The binder covers a largely helical surface of a Coat F domain-containing protein from Paenibacillaceae, where leucine, isoleucine and alanine patches lie among acidic and amide side chains.

Target: MNHPKKGMNAMQSTQMQPLSSKELDYISDSISNEEMLIKQYAATAGVTQNQAVRQICEQHIQNHNHHMEILIQLLQQHQQYAPSQPQ

Starting antibody Fv: VH: EVQLLESGGGLVQPGGSLRLSCAASGFTVGSLKMSWVRQAPGKGLEWVSSISFFGSIKYYADSVKGRFTISRDNSKNTLYLQMNSLRAEDTAVYYCARFPILSKSGPWGEGVWGQGTTVTVSS VL: QAVLTQPASLSASPGASASLTCTLRSGINVDGNLIYWYQQKPGSPPQYLLRYLIDSYKQQGSGVPSRFSGSKDASANAGILLISGLQSEDEADYYCMIDDSNRYVFGGGTKLTVL

All structures and binding effects here come from computation rather than experiment. H: and L: mark the binder's heavy and light chains, each numbered sequentially; unprefixed residues belong to the target.

## Moving an aromatic ring

What happens with H:Ser31→Phe/H:Phe54→Gly? Predicted affinity is much higher, and this becomes the working design. In CDR-H1, serine had no stable contact, whereas phenylalanine lies against Leu24, Leu75, His78, Gln79 and Ala82. In CDR-H2, glycine gives up the old ring's packing on Leu24 and Leu75, and the binder repositions. That hydrophobic patch may be better reached from CDR-H1, but neither mutation is tested alone.

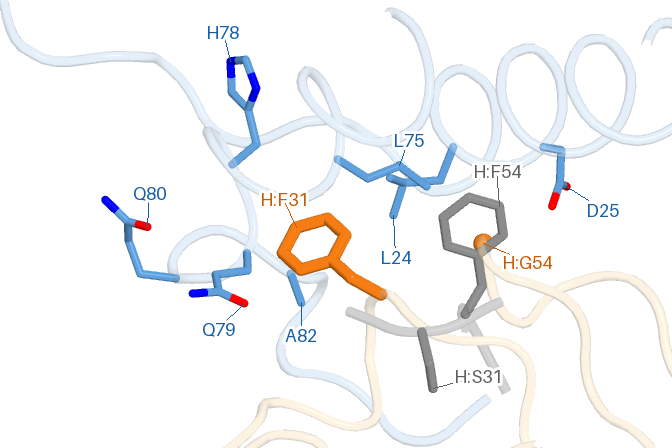
H:Ser31→Phe/H:Phe54→Gly near Leu24, Leu75 and His78, with old side chains gray, new ones orange and target residues blue. The close-ups each come from a single predicted structure, whose polar contacts are dashed; the description keeps to bonds found in a majority of the models.

## Isoleucine in CDR-H2

How does H:Phe53→Ile fare? It improves predicted binding and is kept. Isoleucine retains the contact with Ser28, though here not with Leu75. Meanwhile H:Phe31 reaches Leu19, and H:Lys104 hydrogen-bonds to Gln62 and Asn65. The smaller side chain may let neighbouring loops settle closer.

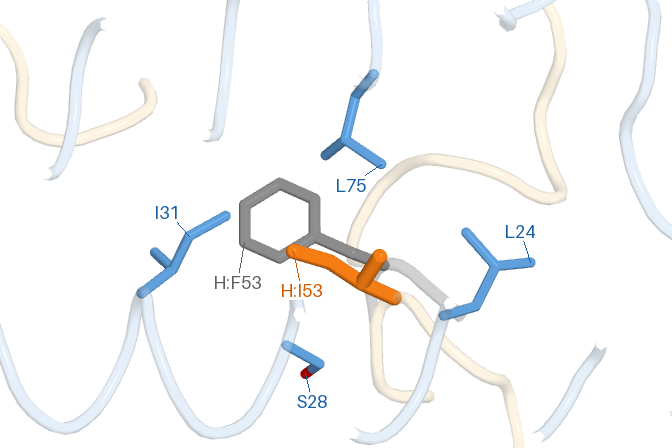
H:Phe53→Ile beside Ser28 and Leu75.

## An acid in CDR-L3

What follows from L:Asp99→Trp? Predicted affinity is lower, so aspartate stays. Although close to the like-charged Glu35, it makes a backbone hydrogen bond with Lys39, which tryptophan only grazes. Heavy-chain contacts with Leu19, Glu69 and Gln76 also disappear. The bulky ring apparently costs more than relieving repulsion gains.

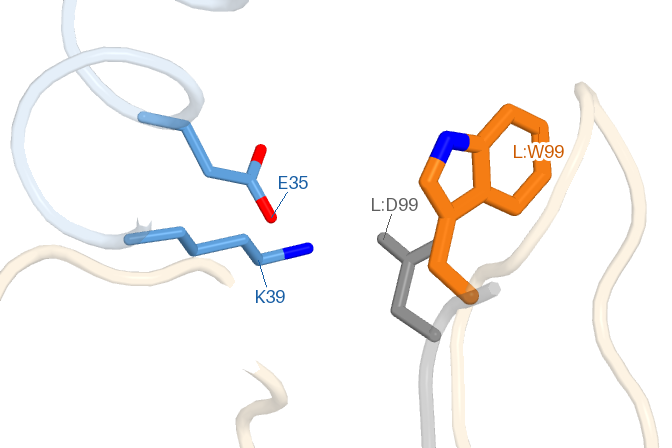
L:Asp99→Trp beside Glu35 and Lys39.

## Larger relatives

Does H:Lys104→Arg/L:Tyr57→Trp help or hurt? Predicted binding is reduced, and the pair is dropped. In CDR-H3, arginine trades hydrogen bonds with Gln62 and Asn65 for a Glu69 salt bridge and packing on Ile72. In CDR-L2, tryptophan still touches Ile61 and Asn65 but loses tyrosine's Ile38 contact and Asn65 hydrogen bond. Either mutation could be responsible.

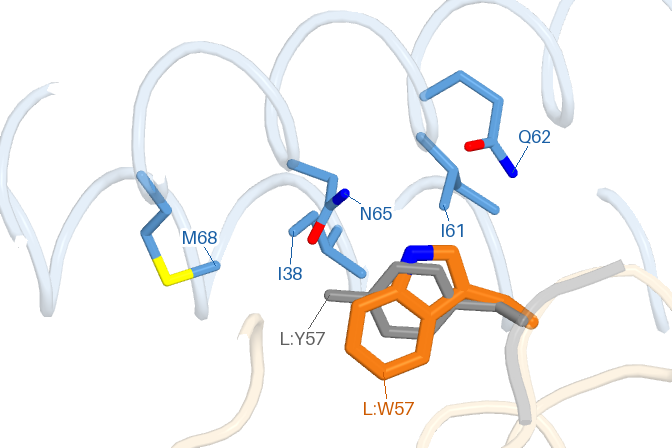
L:Tyr57→Trp among Ile38, Ile61 and Asn65.

## Charge in CDR-H3

What does H:Trp108→Glu do? Predicted binding is about unchanged, and tryptophan remains. Its packing against Ile72, Leu75 and Gln76 gives way to a hydrogen bond with Gln76, while H:Lys104 and H:Ser105 lose hydrogen bonds. The contacts do not explain why this costs so little.

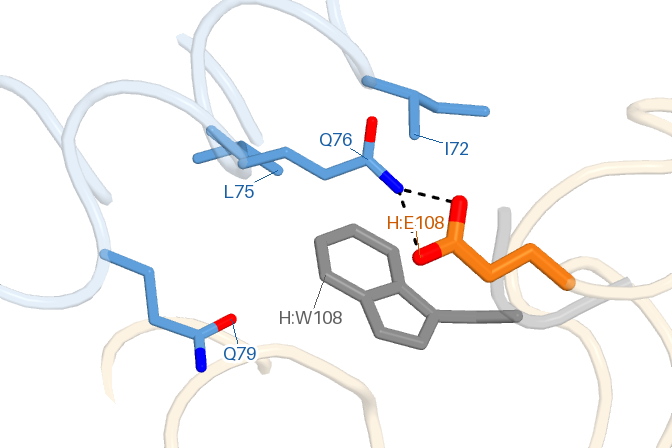
H:Trp108→Glu near Ile72, Leu75 and Gln76.

## Two heavy-chain loops

Where does H:Gly54→Leu/H:Leu102→His lead? To lower predicted affinity, so neither is kept. Leucine contacts Ser21 and Asp25, replacing glycine's backbone hydrogen bond with Gln87. In CDR-H3, histidine keeps Met68, leaves Glu35, meets Glu69 and Ile72, and hydrogen-bonds to Asn65. The light chain gains contacts, but H:Ser56 loses its bond to Asp25, and H:Lys104 its bonds too. These losses may outweigh the gains.

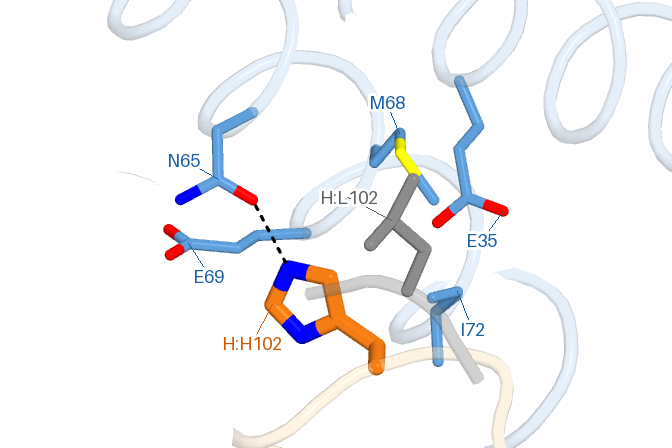
H:Leu102→His among Glu35, Asn65 and Met68.

## Valine in CDR-L1

Does L:Gly32→Val make a difference? Predicted affinity is much the same, and glycine stays. Valine rests on Ala43, which glycine merely brushed, while L:Asp31 and L:Ile54 switch partners and H:Ser105 loses its bond with Glu69. Contacts seem to be redistributed with little net gain.

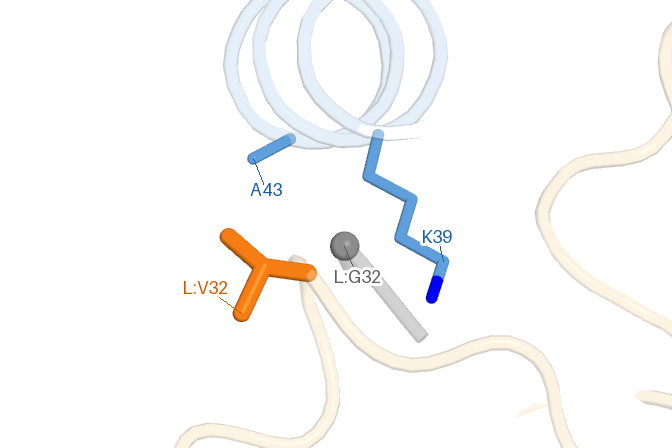
L:Gly32→Val beside Lys39 and Ala43.

## Serine in CDR-H3

And H:Gly106→Ser? This candidate leaves predicted binding essentially unchanged and is set aside. Glycine skims Glu69, and serine only skims Ile72 and Gln76, its hydroxyl finding no target partner. A new contact between H:Asn74 and Pro83 brings no evident benefit.

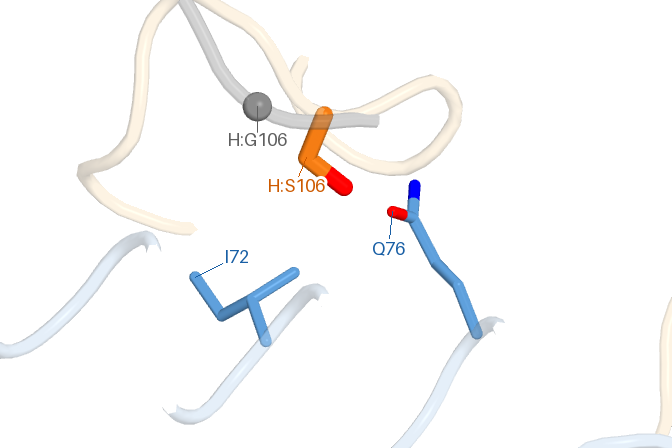
H:Gly106→Ser near Ile72 and Gln76.

## Arginine in CDR-H2

What should we expect of H:Gly54→Arg? Predicted binding is reduced, so glycine is retained. Arginine forms a salt bridge with Asp25, but the backbone bond with Gln87 and the bond from H:Ser56 to Asp25 both vanish. The leucine candidate lost these too, suggesting that bulk here displaces useful polar contacts.

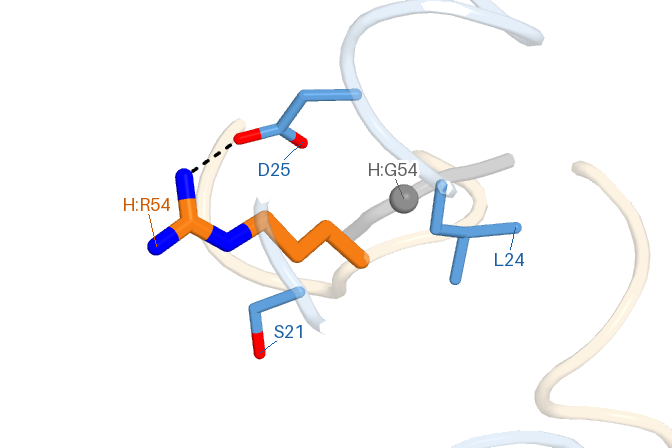
H:Gly54→Arg near Ser21, Leu24 and Asp25.

## Isoleucine with glutamate

How about H:Thr28→Ile/H:Trp108→Glu? Predicted affinity hardly moves, and the working design stands. In CDR-H1, isoleucine still touches Gln79 but lacks the hydroxyl that bonded to its backbone. Glutamate now has no lasting contact where tryptophan packed, and nearby CDR-H3 hydrogen bonds are lost again. The tolerance remains unexplained.

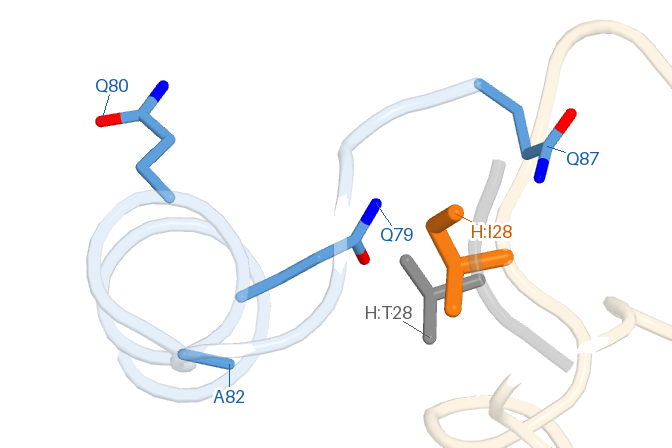
H:Thr28→Ile near Gln79, Gln80 and Ala82.

## Serine in CDR-H2

Does H:Gly55→Ser matter? Predicted binding stays about level, so it is not adopted. Serine turns a glancing contact with Gln87 into packing and a hydrogen bond. Gln87 ends the target chain, where mobility may make such a bond worth little.

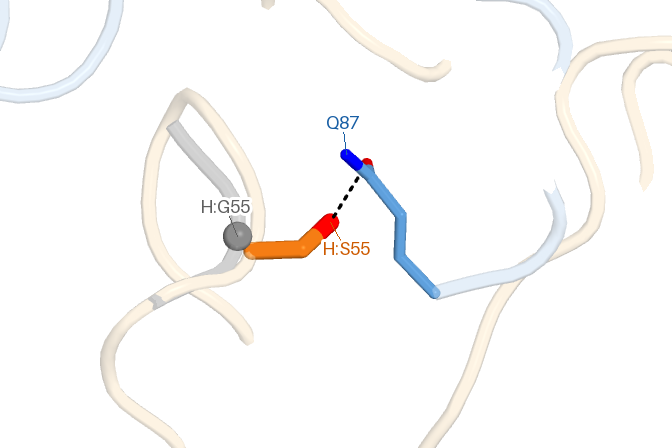
H:Gly55→Ser beside Gln87.

## Neighbours in CDR-L1

What comes of L:Asp31→Ile/L:Gly32→His? Predicted affinity is similar, and neither carries forward. Isoleucine meets Ala43 and Val47 instead of Gly46, and histidine settles against Ala43. L:Ile54 moves from Glu58 to Ala42, and L:Asp99 loses its Lys39 bond, perhaps offsetting the added packing.

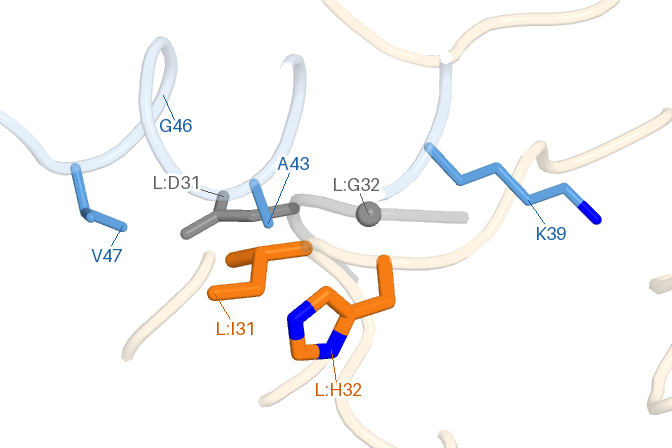
L:Asp31→Ile/L:Gly32→His near Ala43, Gly46 and Val47.

## Position 53 in both chains

How does H:Ile53→Leu/L:Leu53→Tyr compare? Predicted binding is sharply reduced, and the candidate is discarded. Leucine leaves Ser28 for Leu24 and Leu75, while tyrosine keeps Ala42 and adds a hydrogen bond to the Lys39 backbone. The binder shifts, gaining bonds to Asp25 but pulling H:Phe31 off Leu19, Leu24 and His78. Leucine may compete for that patch, or tyrosine may tilt the binder.

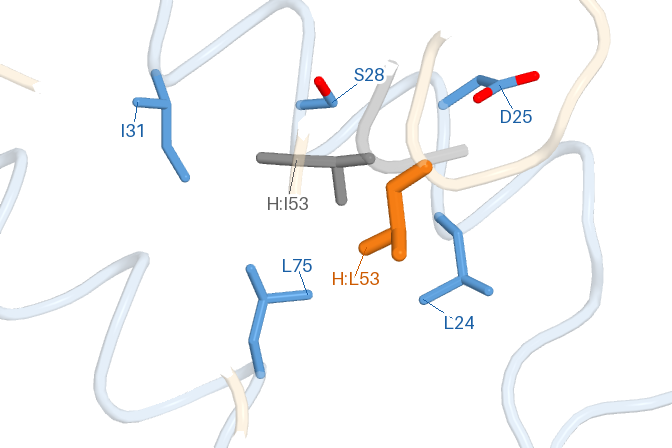
H:Ile53→Leu among Leu24, Ser28 and Leu75.

## Changing two charges

What is the effect of H:Ile57→Lys/L:Asp31→Leu? Predicted affinity is higher, and both join the working design. In CDR-H2, isoleucine had no consistent partner, whereas lysine forms a salt bridge with Asp29. Leucine touches Gly46 as aspartate did, without bringing charge to a nonpolar spot. Both are plausible contributors, and their shares are unknown.

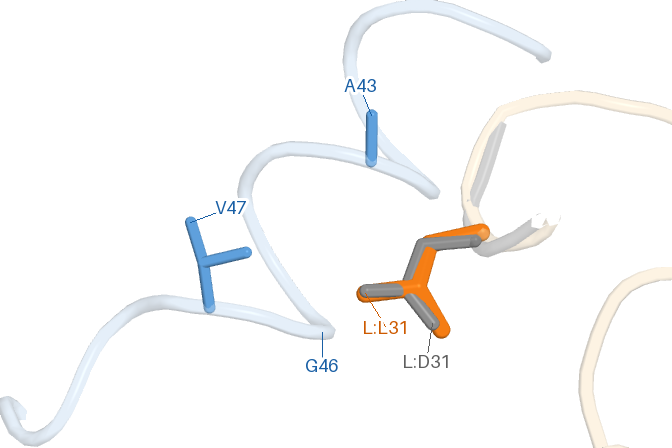
L:Asp31→Leu near Ala43, Gly46 and Val47.

## Two aromatic positions

What happens with H:Phe31→Asp/H:Trp108→Tyr? Predicted binding is roughly unchanged, so the working design holds. Aspartate gives up Leu24 and Leu75 but hydrogen-bonds to His78 and Gln79. Tyrosine keeps Ile72 and Gln76 while losing Leu75, and H:Thr28 and H:Leu102 also shed packing. The new polar bonds may compensate.

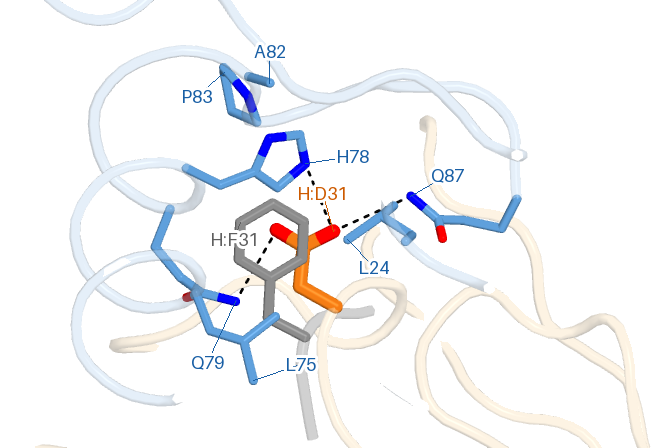
H:Phe31→Asp near Leu24, Leu75, His78 and Gln79.

## What the target wants

The best design carries H:Ser31→Phe/H:Phe53→Ile/H:Phe54→Gly/H:Ile57→Lys/L:Asp31→Leu, with far higher predicted affinity than the start and a confidently modelled interface.

Its sequence: VH: EVQLLESGGGLVQPGGSLRLSCAASGFTVGFLKMSWVRQAPGKGLEWVSSISIGGSKKYYADSVKGRFTISRDNSKNTLYLQMNSLRAEDTAVYYCARFPILSKSGPWGEGVWGQGTTVTVSS VL: QAVLTQPASLSASPGASASLTCTLRSGINVLGNLIYWYQQKPGSPPQYLLRYLIDSYKQQGSGVPSRFSGSKDASANAGILLISGLQSEDEADYYCMIDDSNRYVFGGGTKLTVL

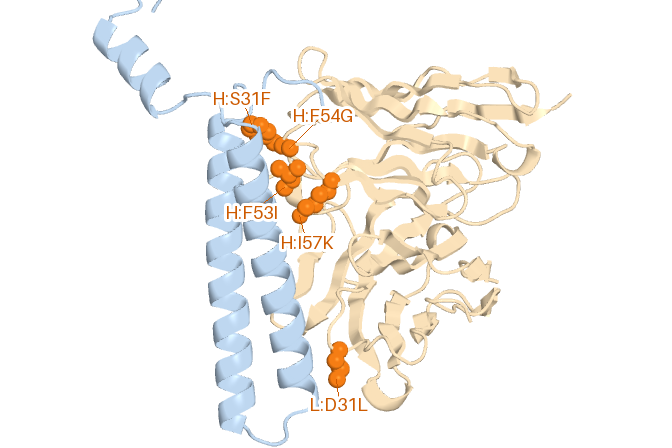
The whole complex, with the target pale blue, the binder pale orange and side chains that differ from the start as orange spheres.

The predictions favor phenylalanine at H:31 against Leu24 and Leu75, paired with glycine at H:54, and isoleucine at H:53 against Ser28. They also favor lysine at H:57 facing Asp29, together with leucine at L:31. Around these, H:Ser56 hydrogen-bonds to Asp25, hydrophobic H:Ile101 and H:Leu102 cover Ile72 and Met68, and L:Tyr57 spans Ile38, Ile61 and Asn65. H:108 tolerates varied chemistry, and H:31 accepts a hydrogen-bonding aspartate, at least alongside H:Tyr108.

They disfavor bulk at H:54 and tryptophan at L:99. Paired mutations also suggest caution about leucine at H:53, histidine at H:102, arginine at H:104 and larger residues at L:53 or L:57. On this surface, a new salt bridge or hydrogen bond has to be weighed against the contacts it displaces.